The target is the putative carboxymethylenebutenolidase of Synechocystis sp.

Target sequence: MTVDIKTTLVTIPNQNLQIAGYLAEPVAVGQYPVVIVIQEIFGVNSHIRDVTERVAKEGYVAIAPAIYQRQAPGFEEGYTPEGIEAGRKLKDQTSSAEILSDLEATIAYAQTLPNVKPEEVGLIGFCFGGWIVYLGASLPTVKATASFYGAGIPHWAPGTAEPPITYTDKIQGTLYAFFGLEDTSIPMADTEQIEQALTKYQVNHKIFRYPGADHGFFCDQRASYNAEAAADAWQKVKQLFQTELK

Starting antibody Fv, numbered sequentially along each chain: VH: QVQLVQSGAEVKKPGSSVKVSCKASGGTFSSYAISWVRQAPGQGLEWMGGIIPIFGTANYAQKFQGRVTITADKSTSTAYMELSSLRSEDTAVYYCARDSYDFWSGYRGMDVWGQGTTVTVSS VL: QSVLTQPPSASGTPGQRVTISCSGSSSNIGSDTVNWYQQLPGTAPKLLIYSNNQRPSGVPDRFSGSKSGTSASLAISGLQSEDEADYYCAAWDDSLSGPVFGGGIKLTVL

All structures and binding outcomes described here were computed, not measured.

## Trial 1: CDR-H2

Heavy-chain Phe55→Ile weakened the modelled interaction. The phenylalanine had rested against target Phe42, Tyr79, Thr80, Ile84 and Arg222, a surface suited to a broad aromatic ring. The smaller, branched isoleucine probably could not cover it, although the mutant could not be placed reliably enough to tell. The starting design remained the template for further mutations.

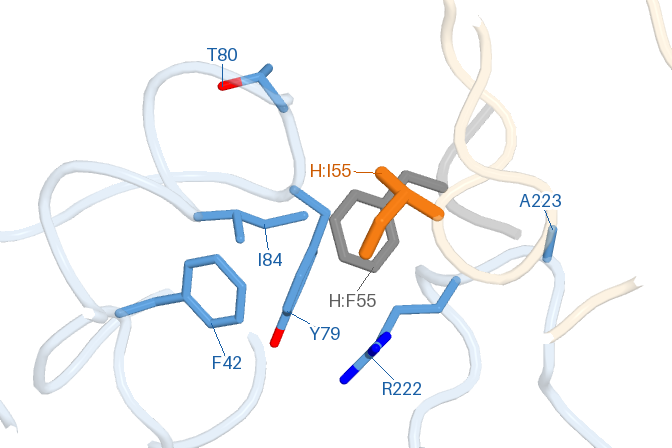
Heavy-chain Phe55→Ile near target Phe42, Tyr79, Ile84 and Arg222, with the old side chain gray, the new one orange and the target's residues blue. These views use one predicted model apiece and draw its polar contacts as dashes; only those that persist from model to model count as bonds in the text.

## Trial 2: CDR-H2 and CDR-H3

With heavy-chain Ile54→Met + Ser100→Lys, the modelled interaction got stronger. Residue 54 kept its backbone hydrogen bonds to target Ala223 and Ser224, while the longer methionine packed against His215 instead of Ser224. Residue 100 made no lasting contact in either form.

Nearby, heavy-chain Tyr101 replaced Ile52 against target Ile84, and heavy-chain Phe103 reached target Ile41. This repacking may have helped, but neither mutation was tested alone. Both entered the template.

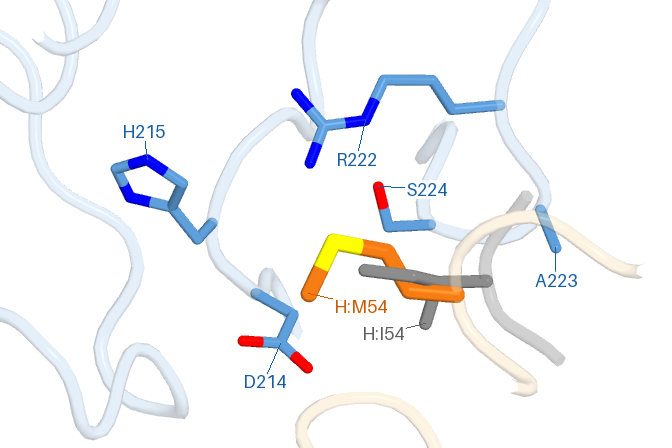
Heavy-chain Ile54→Met beside target His215, Ala223 and Ser224.

## Trial 3: CDR-H1 and CDR-H3

Heavy-chain Ala33→Tyr + Arg108→Ser gave a design expected to be a weaker binder. Tyr33 reached target Pro81, which alanine had not, and position 108 had no steady partner before or after. However, light-chain Trp92 left Pro81, light-chain Asp32 lost its salt bridges to target Arg88 and Lys89, and light-chain Asp94 approached the similarly charged target Glu85.

These costs plausibly outweighed the gains, which included a hydrogen bond from heavy-chain Tyr101 to Glu85. The template was unchanged.

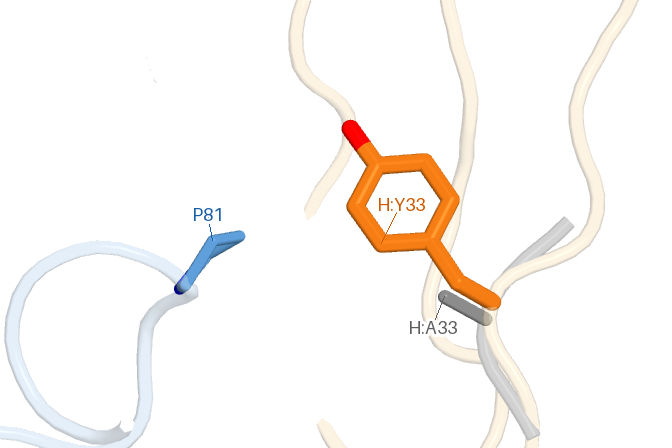
Heavy-chain Ala33→Tyr beside target Pro81.

## Trial 4: CDR-H1 and CDR-H3

Heavy-chain Ala33→Tyr + Phe103→Ile made the modelled interaction weaker. Tyr33 again met target Pro81. Phe103 had packed against target Ile41, Cys127 and His215, with a backbone hydrogen bond to Lys91. Isoleucine kept that packing and added target Phe42, but lost the bond.

Heavy-chain Ser30 and Ser31 also gained contacts, with target Ala223 and Ser224 respectively, so additional neighbours did not guarantee improvement. The flat ring may have fitted better, though the pairing leaves the cause uncertain. Neither mutation was kept.

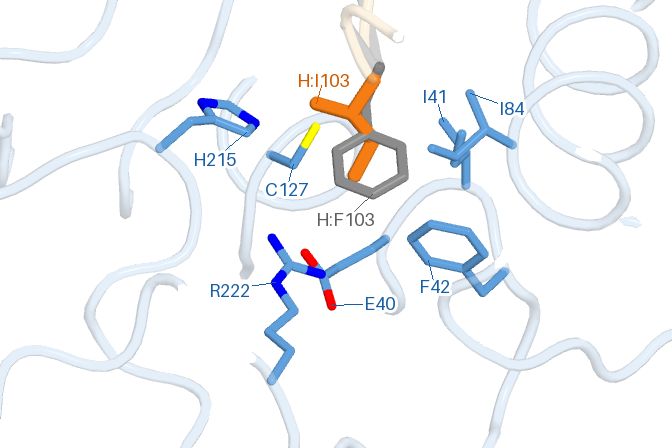
Heavy-chain Phe103→Ile among target Ile41, Phe42, Cys127 and His215, with the old binder laid onto the new pose.

## Trial 5: CDR-H2 and CDR-H3

After heavy-chain Met54→Ile + Lys100→Arg + Arg108→Lys, the modelled interaction was about the same. Ile54 packed against target Ala223, giving up the His215 contact and the backbone hydrogen bonds. In possible compensation, heavy-chain Phe55 touched Ala223 and heavy-chain Asn59 hydrogen-bonded to target Glu82. Positions 100 and 108 kept their positive charge and still had no lasting partners. The template stood.

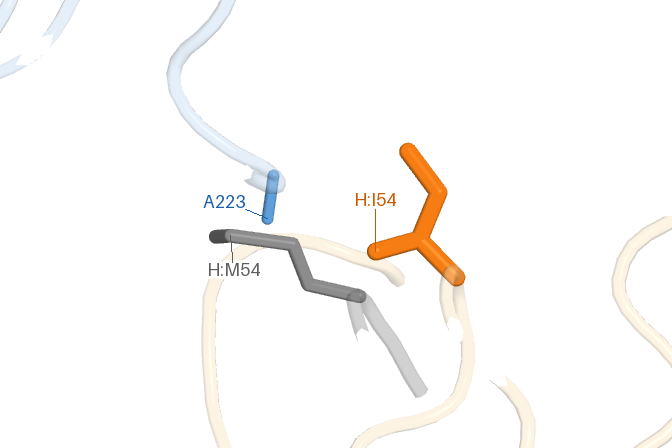
Heavy-chain Met54→Ile beside target Ala223, with the old binder superimposed on the new pose.

## Trial 6: CDR-H2, CDR-H3 and CDR-L2

Heavy-chain Met54→Ile + Arg108→Ser + light-chain Ser51→Asp left the modelled interaction essentially unchanged. This time Ile54 preserved the backbone bonds to target Ala223 and Ser224, and packed against Ser224 in place of His215. The other mutated residues made no steady contact. Position 54 appeared to tolerate either hydrophobic side chain, and the template was retained.

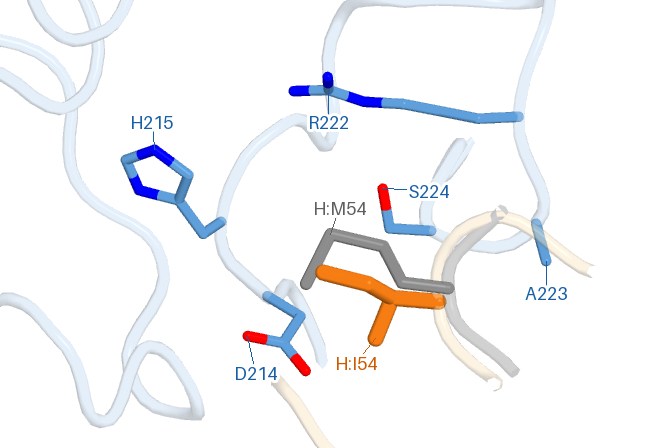
Heavy-chain Met54→Ile near target His215, Ala223 and Ser224.

## Trial 7: The heavy-chain loops and CDR-L2

With heavy-chain Ala33→Tyr + Met54→Ile + Phe103→Ile + light-chain Ser51→Asp, the modelled interaction probably got weaker. Ile54 and Asp51 behaved as in trial 6. Tyr33 met target Pro81, while light-chain Trp92 lost it.

Ile103 touched target Ile84 and His215, but lacked the phenylalanine's contacts with Ile41, Cys127 and Lys91. New contacts from heavy-chain Thr28 to target Glu182 and Asp214 apparently did not make up the difference. The combination was dropped.

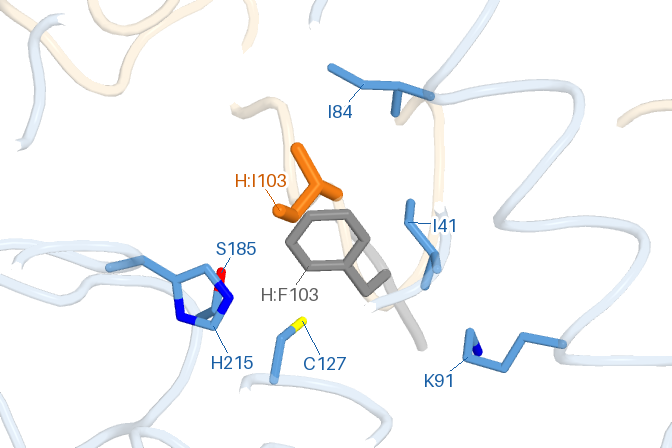
Heavy-chain Phe103→Ile among target Ile41, Ile84, Cys127 and His215.

## Trial 8: CDR-H1

Heavy-chain Ala33→Tyr + Ser35→Asn produced a design expected to be a much stronger binder. Tyr33 lay against target Pro81, a commonly favourable pairing of aromatic and proline rings, while residue 35 made no steady contact in either form. Heavy-chain Ile52 regained target Ile84, and Lys74 in the heavy-chain framework formed a salt bridge with target Asp214. Less favourably, target Arg88 lost its bridge to light-chain Asp32 and came near the positive heavy-chain Arg108.

Tyr33 had made the same contact in combinations that fared worse, so that contact alone cannot explain the large gain. Asn35 may have helped the antibody accommodate the ring, but it was not tested separately. The pair joined the template.

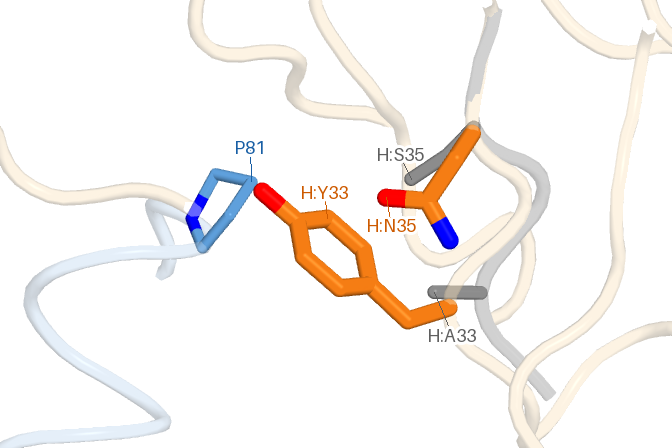
Heavy-chain Ala33→Tyr + Ser35→Asn with target Pro81, the old binder overlaid on the new pose.

## Trial 9: CDR-H3 and CDR-L3

Heavy-chain Asp102→Thr + Trp104→Phe + light-chain Asp94→Phe made the modelled interaction far weaker. No dependable pose emerged, leaving only the old contacts as evidence. Trp104 had nestled among target Lys91, Cys127, Phe128, Ala151 and Trp156. Asp94 had formed a salt bridge with target Lys89, whereas Asp102 had only grazed target Ser185.

Shrinking the ring in a largely hydrophobic site and removing a charge pair were both plausible causes, which this trial could not separate. All were discarded.

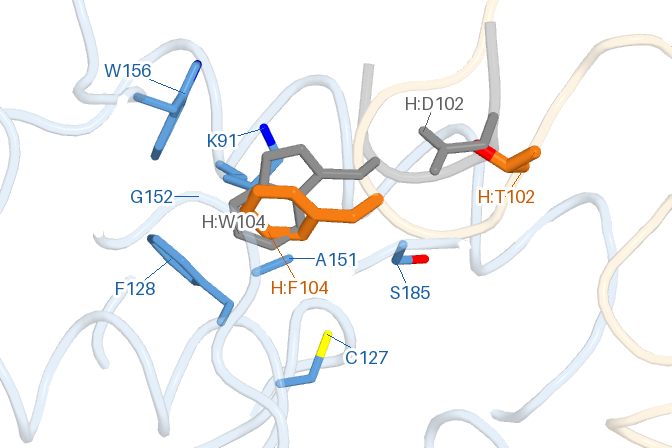
Heavy-chain Asp102→Thr + Trp104→Phe near target Lys91, Phe128, Trp156 and Ser185.

## Trial 10: CDR-H2 and CDR-H3

The design carrying heavy-chain Gly50→Phe + Thr57→Leu + Phe103→Tyr was expected to bind about as well as the template. Phe50 packed against target Pro81, which glycine had merely brushed. Leu57 exchanged threonine's hydrogen bond to the target Tyr79 backbone for packing along Tyr79, Thr80 and Pro81.

Tyr103 kept target Ile84 and His215, gained Ile41 and a hydrogen bond to His215, and lost Cys127 and Ser185. Gains and losses seemingly balanced, and the mutations were not adopted.

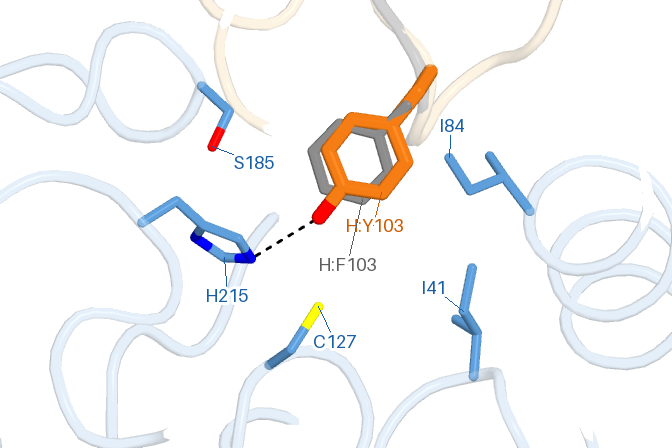
Heavy-chain Phe103→Tyr among target Ile41, Ile84 and His215.

## Trial 11: Loops of both chains

Heavy-chain Met54→Ile + Arg108→Ser + light-chain Ser51→Asp + Pro99→Val strengthened the modelled interaction. Ile54 retained methionine's packing against target Asp214 and His215, and added packing and backbone hydrogen bonds with Ser224. Ser108 removed the positive charge near target Arg88. Neither light-chain position touched the target steadily.

Without Val99, these mutations had been neutral in trial 6. The difference could reflect Val99 or the altered template, which now had a charge repulsion to relieve and backbone bonds to restore. The whole set was carried forward.

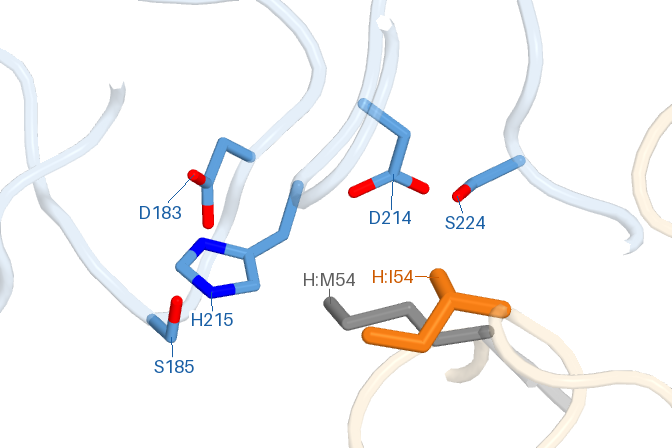
Heavy-chain Met54→Ile beside target Asp214, His215 and Ser224.

## Trial 12: CDR-H3

With heavy-chain Tyr101→Thr, the modelled interaction got slightly weaker. Neither residue made a persistent target contact in this background, so the contacts did not explain the change. The tyrosine may have supported the shape of its loop, and it stayed in the template.

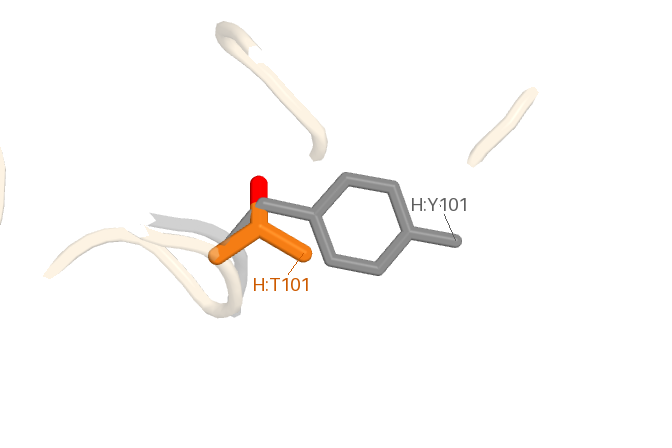
Heavy-chain Tyr101→Thr, with no target residue close enough to be drawn.

## Trial 13: CDR-H3

Heavy-chain Phe103→Met was expected to give a far weaker binder. The ring had spanned target Ile41, Ile84, Cys127 and His215, whereas methionine held only Ile84. Heavy-chain Ile54 also lost its packing against target Asp214 and His215.

As a lone mutation, this implicated position 103 directly. Hydrophobicity was apparently insufficient, and a need for a rigid aromatic ring would also fit the earlier results with isoleucine and tyrosine. The template kept Phe103.

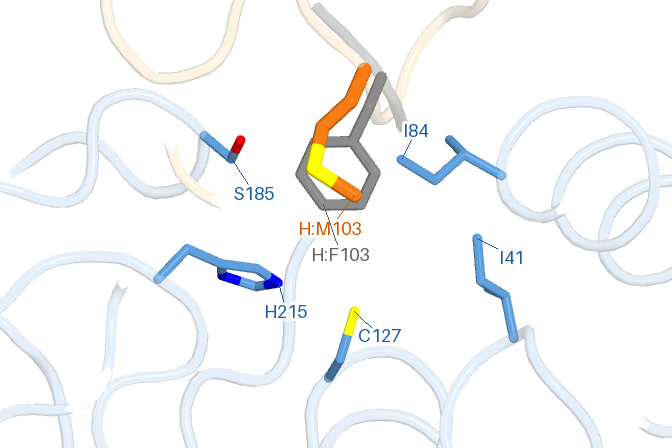
Heavy-chain Phe103→Met among target Ile41, Ile84, Cys127 and His215.

## Trial 14: CDR-L1 and CDR-L3

Light-chain Thr33→Tyr + Val99→Tyr made the modelled interaction stronger. Neither position had a steady target contact before or after, but heavy-chain Tyr107 now packed against target Pro81 and hydrogen-bonded to its backbone. One or both new rings may have acted indirectly by positioning CDR-H3. Both mutations were kept.

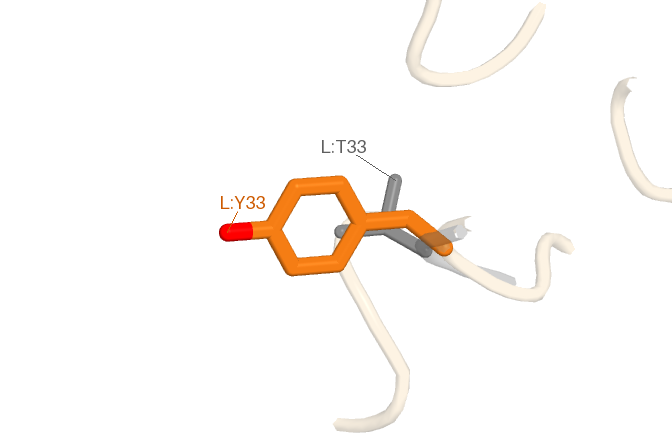
Light-chain Thr33→Tyr, with no target residue near enough to appear.

## The resulting design

Trial 14 gave the best design overall, expected to be a far stronger binder than the starting antibody. It carried heavy-chain Ala33→Tyr + Ser35→Asn + Ser100→Lys + Arg108→Ser and light-chain Thr33→Tyr + Ser51→Asp + Pro99→Tyr, with heavy-chain position 54 back at isoleucine. Its interface was predicted with confidence.

Final sequence: VH: QVQLVQSGAEVKKPGSSVKVSCKASGGTFSSYYINWVRQAPGQGLEWMGGIIPIFGTANYAQKFQGRVTITADKSTSTAYMELSSLRSEDTAVYYCARDKYDFWSGYSGMDVWGQGTTVTVSS VL: QSVLTQPPSASGTPGQRVTISCSGSSSNIGSDYVNWYQQLPGTAPKLLIYDNNQRPSGVPDRFSGSKSGTSASLAISGLQSEDEADYYCAAWDDSLSGYVFGGGIKLTVL

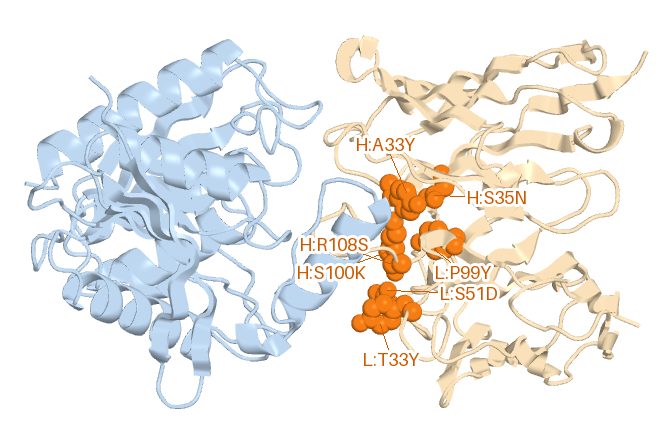
The whole final complex, with the target pale blue, the binder pale orange and the side chains that differ from the start as orange spheres.

## What the target wants

The predictions favoured an aromatic core on the heavy chain: Phe55 against target Phe42, Tyr79, Ile84 and Arg222; Phe103 against Ile41, Ile84, Cys127 and His215; and Trp104 against Lys91, Phe128 and Trp156. Lone mutations supported Phe55 and Phe103, while the case for Trp104 rested on its contacts and a combined change. Tyrosine at 103 was tolerated in combination.

Around this core, they favoured a hydrophobic heavy-chain residue 54 with its backbone bonded to target Ser224, and heavy-chain Tyr33 and Tyr107 against target Pro81. Tyr33 improved the prediction only when accompanied by heavy-chain Asn35. The best model also paired heavy-chain Lys74 with target Asp214, and light-chain Asp32 and Asp94 with target Lys89.

The predictions argued against non-aromatic replacements at heavy-chain 55 and 103 and, less certainly, against shrinking heavy-chain Trp104, losing the salt bridges to target Lys89 or placing positive charge near target Arg88. Positions without direct contacts also mattered, and the same mutation could fare differently in different combinations.